# Side-chain swaps in a minibinder against a sulfite reductase flavodoxin-like domain

The starting design was a helical minibinder of 90 residues that laid its first helix across the flavodoxin-like domain of the sulfite reductase [NADPH] flavoprotein alpha-component from Thiocapsa roseopersicina. All structures and binding effects described here were computed, not measured.

Target sequence: ITILFGSQTGNAKAVAEQLGARASEQGMDARVISMGDFNPRKLSKEQWVLIVVSTHGEGEPPENAYALHAFIQDQGAGRLEQLPFAVLGLGDSSYEHFCRTAVDFDRRLAELGAQRILPLQCCALDYRSDTERWSSDAL

Starting design: SNYRKHSGAEREELKRIIRRVIERRIMRGLIKLIAKQMNGGDQAEKEALKRLLAELEKNMKILKRLEASEDDDEIDRLISELIERLAAQQ

A model of the two together, with the target as the first chain:
């Protein structure tokens, strides 16, 4: 399995690394790769892909996700017939489009023929996340 | 023990199918567990997911024995065991 993360604040990276470590503990061969280090044209050669991506406050993808996000949105993107995938989105629910980047990935991968193995999961880093960040700064 | 005999081609196809099923169930469970931990999910659901993941870990160990085996009788027995375990774990 290949876990691709897109993160500006490190939250998506941390979650992707946790998933990768847990998958490896379960006996799977898991790789965790930054979207910025991944060649989008190799996506069709993957056996199983997990997308872990945060959304910037205005609904924009993280910087390291720009190339992959643009690639899958392009009308000339190749087919991904039966590629197993899942998408986990992170964001601050105080923003209207806190999960937009994940929605884009989930929708486009399915439109390109990939096989969704789990409905899109959107995790809001809302009131609790703000409180934890404030507490960490105070310490 | 009572277990079904397979041809060599059936054994290889079943190994691929069983691996795919186990791996997909592990990843579904891990993603669900992490999402429930982040979103404040019910404790009973989290514990059920942890128990399922523990059973799938045992399935993965059996699968690795199956994939390493060169004994056709052992292969057929382990295939039957994994099918039964996966059916019970739905």
């Amino acid at each position: 399995i290949t876990i691709l993360f897109g993160s500006q604040t490190g939250n998506a990276k941390a979650v992707a690394e946790q998933l990768g470590a847990r998958a490896s503990e379960q006996g799977m061969d898991a790789r965790v790769i930054s979207m910025g280090d991944f060649n989008p044209r190799k996506l069709s050669k993957e056996q199983w892909v997990l997308i872990v991506v945060s959304t910037h406050g205005e609904g924009e993808p993280p910087e390291n996700a720009y190339a992959l996000h643009a690639f899958i949105q392009d009308q000339g993107a190749g087919r991904l017939e039966q590629l197993p995938f899942a998408v986990l989105g992170l964001g601050d629910s105080s923003y209207e489009h806190f999960c937009r980047t994940a929605v884009d990935f989930d929708r486009r991968l399915a439109e390109l023929g990939a096989q969704r193995i789990l409905p899109l999961q959107c995790c809001a880093l809302d009131y609790r996340s703000d409180t934890e960040r404030w507490s960490s700064d105070a310490l | 023990s009572n277990y079904r005999k397979h041809s060599g081609a059936e054994r290889e196809e079943l190994k691929r199918i069983i691996r795919r099923v186990i791996e997909r169930r592990i990843m579904r469970g891990l993603i669900k567990l992490i999402a429930k931990q982040m979103n404040g999910g019910d404790q009973a659901e989290k514990e059920a997911l942890k128990r399922l993941l523990a059973e799938l870990e045992k399935n993965m160990k059996i699968l690795k024995r199956l994939e390493a085996s060169e004994d056709d009788d052992e292969i057929d027995r382990l295939i039957s065991e994994l099918i039964e375990r996966l059916a019970a774990q739905q």

Along that helix, binder Arg24, Met27, Arg28, Ile31 and Lys32 covered a largely nonpolar surface that included target Trp48, Leu50, Ile117 and Leu118. Binder Leu30 and Ile34 leaned on a target helix, and binder Met38 reached target Val15, Leu90 and Cys123. The second helix met target Gly27 through binder Met60 and Lys64. Below, residues belong to the binder unless marked as the target's.

Trial 1. Arginine 24 to tryptophan and methionine 60 to threonine, when placed in the starting design, left predicted binding about where it was. Trp24 stayed against target Trp48 and Pro84 and reached target Ile117, but lacked arginine's hydrogen bond to target Gln115. Thr60 traded contact with target Gly27 for a hydrogen bond to target Gln26. Gains and losses may have cancelled, and the start remained the working design.

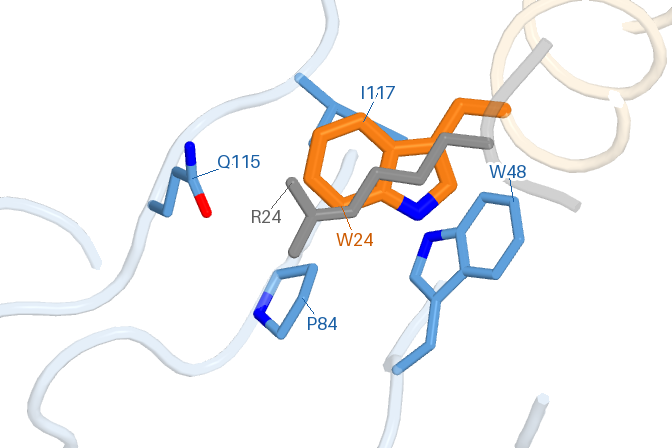
Arginine 24 to tryptophan, with the old side chain in gray, the new one in orange and target Trp48, Pro84, Gln115 and Ile117 in blue. In every panel, a dashed line is a polar contact in that particular model; only those that persist from model to model count as bonds in the text.

Trial 2. The leucine 56 to lysine variant was expected to bind more weakly than the working design. In the second helix, Leu56 had only grazed target Gln26, and lysine made no lasting contact. Several first-helix contacts disappeared while others formed, so the contacts gave no clear reason for the decline. Leucine was retained.

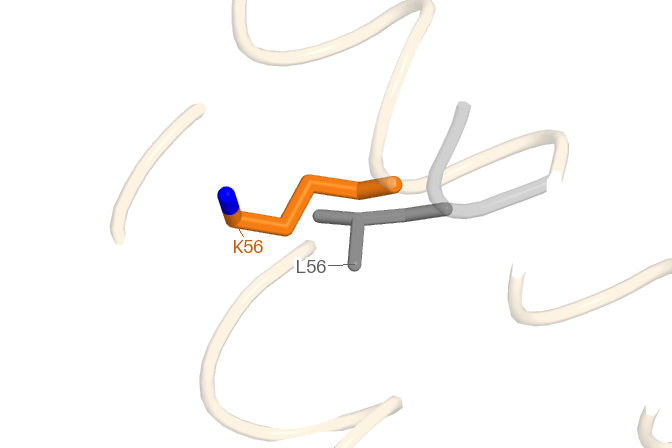
Leucine 56 to lysine, with no target residue near enough to draw.

Trial 3. For alanine 48 to arginine, the predicted binding outlook was neutral. Neither side chain engaged the target from this second-helix position, which probably explained why a long, charged residue was tolerated. The swap was not kept.

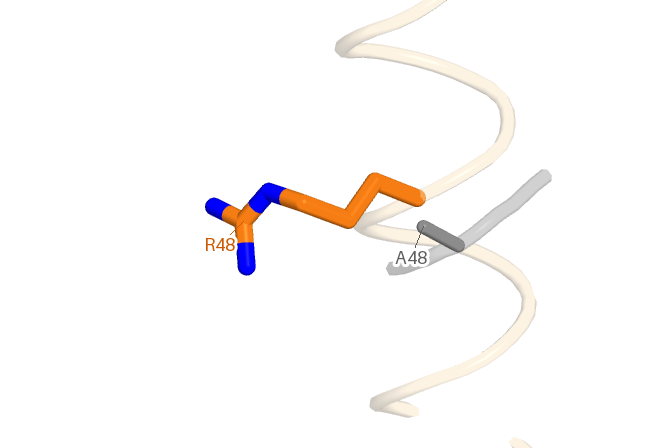
Alanine 48 to arginine, with no target residue in range.

Trial 4. Versus the working design, methionine 38 to phenylalanine with methionine 60 to tyrosine was predicted to bind worse. Phe38 lost target Leu90 and met target Leu125 and Trp134, while Tyr60 added target Met28. Elsewhere, Arg24 lost its hold on target Pro84 and Gln115. A rigid ring may have fitted less well than flexible methionine, but neither swap could be blamed alone, and both were dropped.

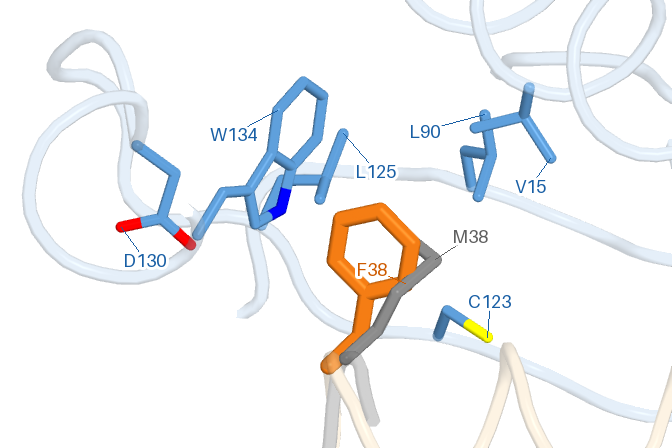
Methionine 38 to phenylalanine, among target Val15, Leu90, Cys123, Leu125 and Trp134.

Trial 5. Glutamate 23 to methionine and methionine 38 to leucine, placed in the working design, left computed binding essentially unchanged. Met23 kept target Met28 and added target Trp48. Leu38 held target Val15 and Cys123, exchanging target Leu90 for target Trp134 and Leu139. An aliphatic replacement thus seemed acceptable at position 38, at least in this pairing. Neither swap was carried forward.

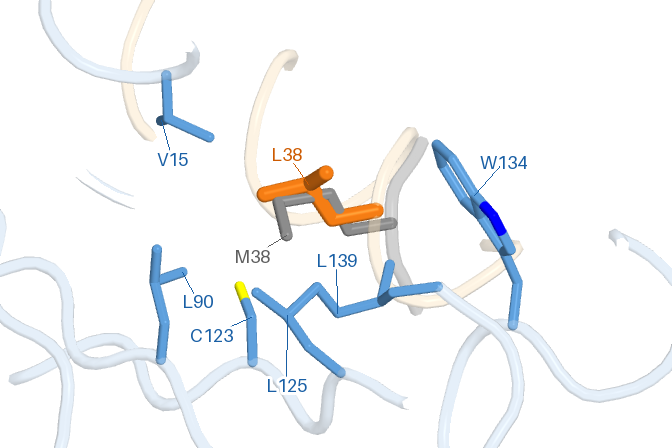
Methionine 38 to leucine, among target Val15, Leu90, Cys123, Trp134 and Leu139.

Trial 6. The lysine 32 to leucine variant was expected to bind slightly more tightly than the working design. Both side chains rested on target Leu118, and no other contact changed. Leucine plausibly offered that nonpolar strand residue a better partner, with no charge to keep solvated. The swap entered the working design.

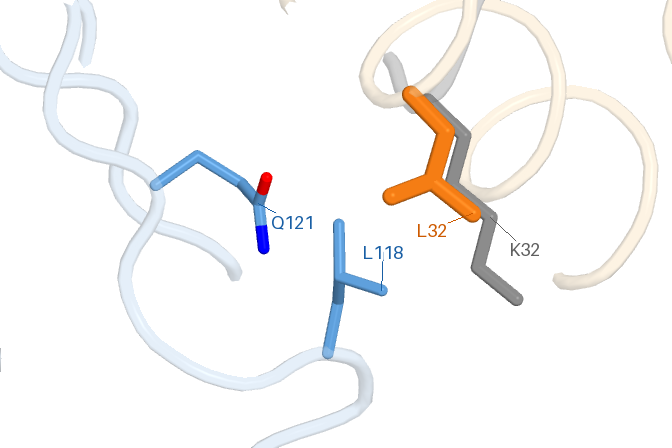
Lysine 32 to leucine, beside target Leu118 and Gln121.

Trial 7. For methionine 27 to phenylalanine with asparagine 39 to phenylalanine, the predicted outlook was strongly negative. Phe27 left target Met28 and reached target Val49, Leu50 and Ile117. Phe39 gave up a hydrogen bond to the backbone of target Ala124 and lay against target Leu90 and Cys123, both of which Met38 lost. The ring may have displaced Met38, although the two swaps were not separated. Both were discarded.

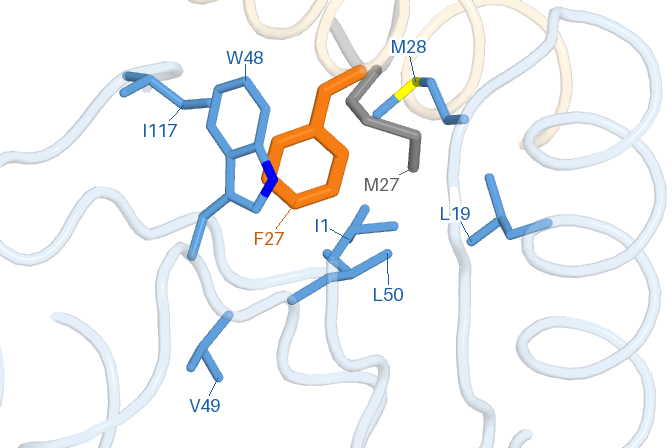
Methionine 27 to phenylalanine, with target Ile1, Met28, Trp48, Val49, Leu50 and Ile117.

Trial 8. Versus the working design, methionine 38 to glutamine was predicted to bind worse. Methionine had nestled among target Val15, Leu90, Cys123 and Trp134, whereas glutamine only skimmed target Val15, Leu125 and Thr131. The binder shifted, and Ile31 lost target Leu50 and Leu118. Because glutamine is similar in size to methionine, its polar amide was the likely mismatch with this hydrophobic patch. Methionine stayed.

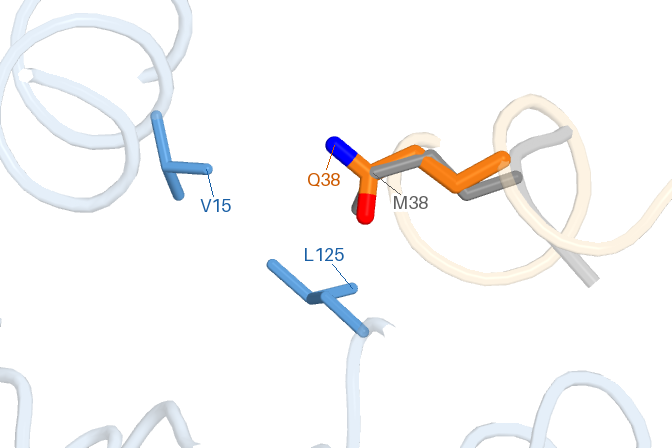
Methionine 38 to glutamine, with the old binder overlaid on the new pose near target Val15 and Leu125.

Trial 9. Arginine 28 to tyrosine, placed in the working design, made little difference to modelled binding. Arginine had touched target Ile117 and Leu118, and tyrosine kept only the latter. Leu32 lost target Leu118 while Met27 gained target Leu19, suggesting a rearrangement without net benefit. The swap was set aside.

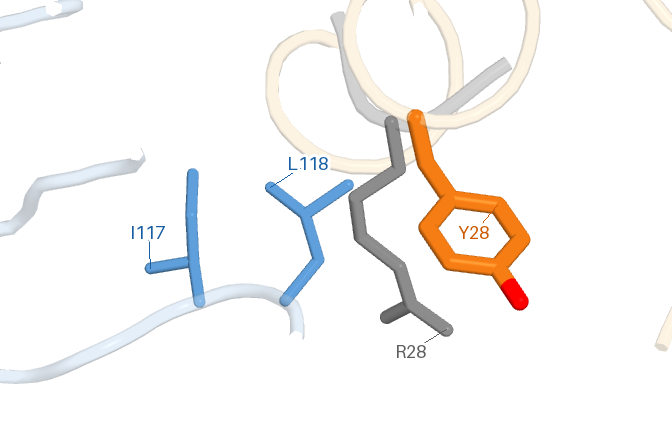
Arginine 28 to tyrosine, beside target Ile117 and Leu118.

Trial 10. The glutamate 57 to lysine variant was expected to bind more tightly than the working design. From the second helix, glutamate had only brushed target Glu25 and Gln26. Lys57 settled against target Gln26 and hydrogen-bonded to it through its own backbone. Removing a negative charge near target Glu25 may have allowed the closer approach. Lys57 joined Leu32 in the working design.

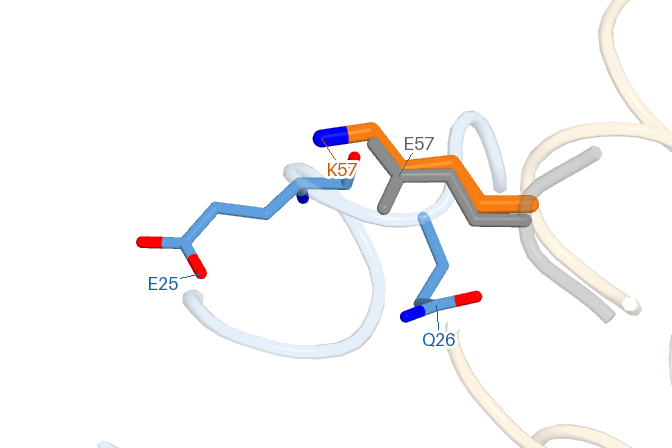
Glutamate 57 to lysine, beside target Glu25 and Gln26.

Trial 11. For glutamine 37 to lysine with lysine 57 to leucine, the predicted outlook was sharply negative. Gln37 had lightly touched target Gln18 and Arg133, and Lys57 had engaged target Gln26, but the variant could not be placed reliably on the target. Repulsion between Lys37 and target arginines, or the loss of Lys57, remained conjectures without new contacts to inspect. Neither swap was kept.

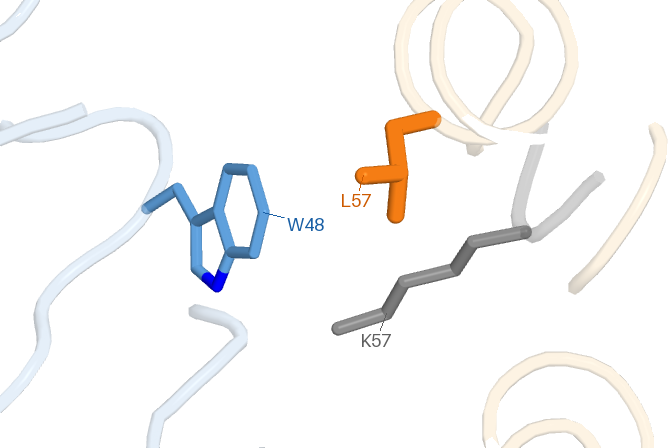
Lysine 57 to leucine, with the old binder overlaid on the new pose and target Trp48 drawn.

Trial 12. Versus the working design, alanine 35 to valine was predicted to bind about equally well. Valine turned glancing contact with target Gln121 and Cys123 into firmer packing, but Met38 lost target Leu90, Asn39 lost target Cys123, and the Lys57 hydrogen bond disappeared. These losses may have offset the added surface. Alanine was retained.

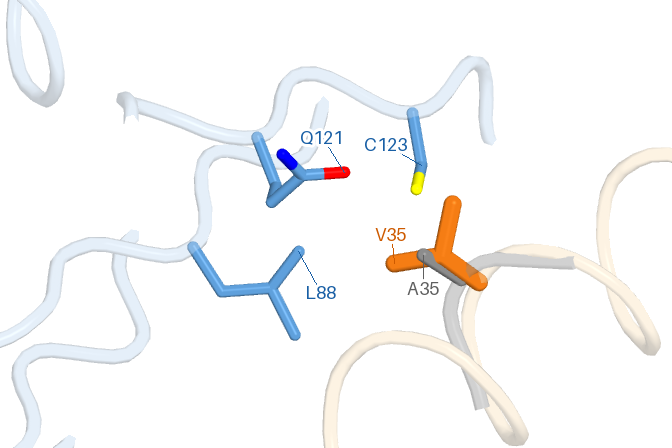
Alanine 35 to valine, facing target Leu88, Gln121 and Cys123.

Trial 13. Leucine 30 to glutamate and glutamine 37 to serine, placed in the working design, shifted predicted binding very unfavorably. Glu30 formed a salt bridge with target Arg22 but lost leucine's contact with target Ala23. Ser37 remained peripheral, now near target Asp137. The salt bridge may not have repaid the cost of putting a charge in a packed position, though the serine could also have contributed. Both swaps were dropped.

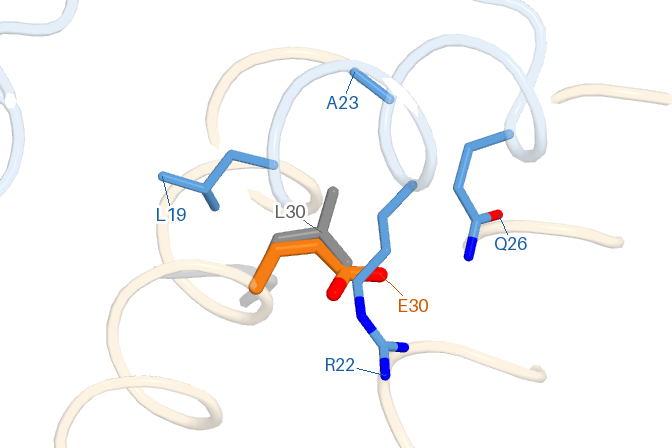
Leucine 30 to glutamate, against target Leu19, Arg22, Ala23 and Gln26.

Trial 14. The variant with isoleucine 34 to alanine and glutamine 37 to glutamate was expected to bind more tightly than the working design. Ile34 had rested on target Gln18 and Leu19, and alanine kept only faint contact with the latter. Position 37, previously marginal, now formed a salt bridge with target Arg22 while Leu30 stayed in place. The charge pair plausibly helped, and alanine may have made room for it, but their shares were unknown. Both swaps were carried forward.

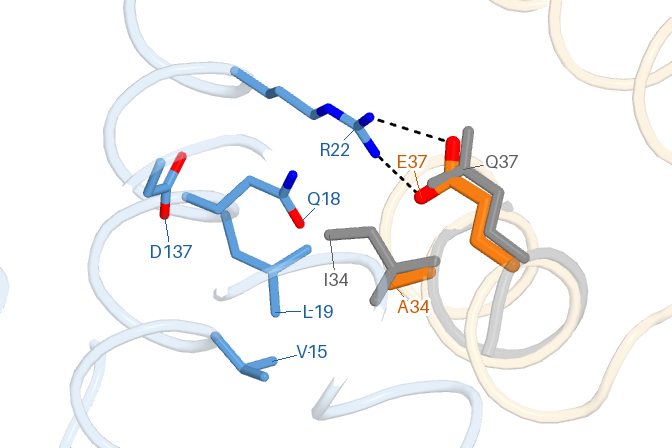
Isoleucine 34 to alanine and glutamine 37 to glutamate, with target Val15, Gln18, Leu19, Arg22 and Asp137.

Trial 15. For arginine 4 to proline with alanine 87 to arginine, the predicted outlook was neutral. Position 4 lay in a loop and position 87 in the third helix. Neither held the target before or after, consistent with the lack of effect, and the working design stood.

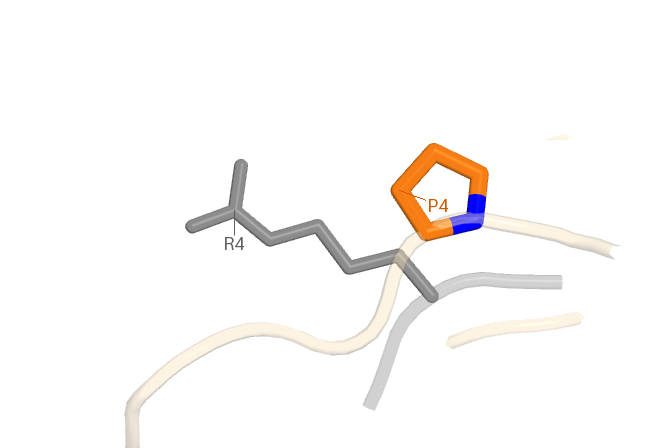
Arginine 4 to proline, with no target residue close enough to show.

Trial 16. Versus the working design, leucine 52 to glutamate with leucine 66 to alanine was predicted to bind about as well. Both second-helix positions lacked persistent target contacts in either form. Asn39 gained a hydrogen bond to the backbone of target Trp134 and Arg28 lost target Leu118, with no evident net effect. The swaps were not adopted.

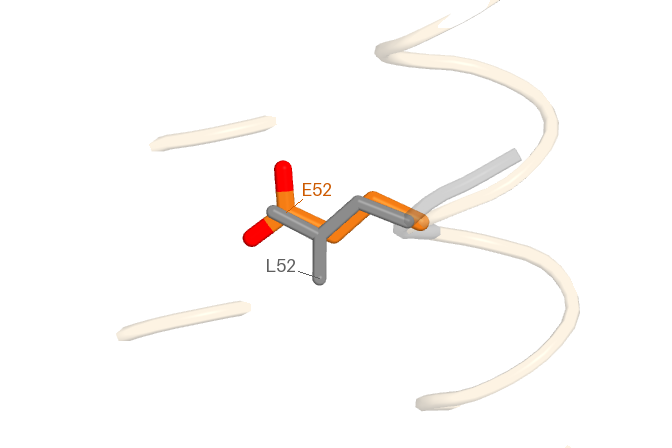
Leucine 52 to glutamate, with no target residue within drawing distance.

The best design of the series carried lysine 32 to leucine, isoleucine 34 to alanine, glutamine 37 to glutamate and glutamate 57 to lysine. It was predicted to bind far better than the start, and its interface was modelled with confidence.

Final design: SNYRKHSGAEREELKRIIRRVIERRIMRGLILLAAKEMNGGDQAEKEALKRLLAELKKNMKILKRLEASEDDDEIDRLISELIERLAAQQ

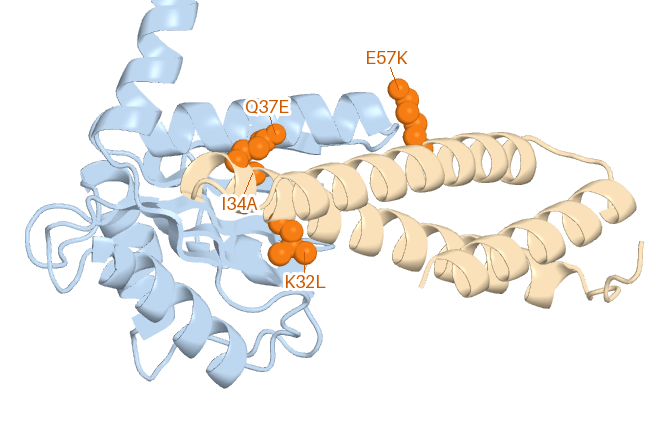
The final complex, with the target in pale blue, the binder in pale orange and side chains that differ from the start as orange spheres.

Overall, the predictions favored a nonpolar face on the first helix: Met27 against target Met28 and Trp48, Leu30 against target Arg22 and Ala23, and Ile31 and Leu32 against target Leu118. Position 38 was best served by a nonaromatic, hydrophobic side chain near target Val15 and Cys123. Around this core, they favored Glu37, together with a small residue at position 34, opposite target Arg22, and lysine over glutamate at position 57, near target Glu25 and Gln26. Asn39 and Lys64 supplied hydrogen bonds to the target backbone.

The predictions disfavored glutamine at position 38 and lysine at position 56. Judged only from paired swaps, they also cautioned against aromatic rings at positions 27 and 39 or 38 and 60, Glu30 with Ser37, and Lys37 with Leu57. Extra bulk or a new salt bridge did not by itself ensure better predicted binding; the favored arrangement kept the core hydrophobic and placed complementary charges at its edge.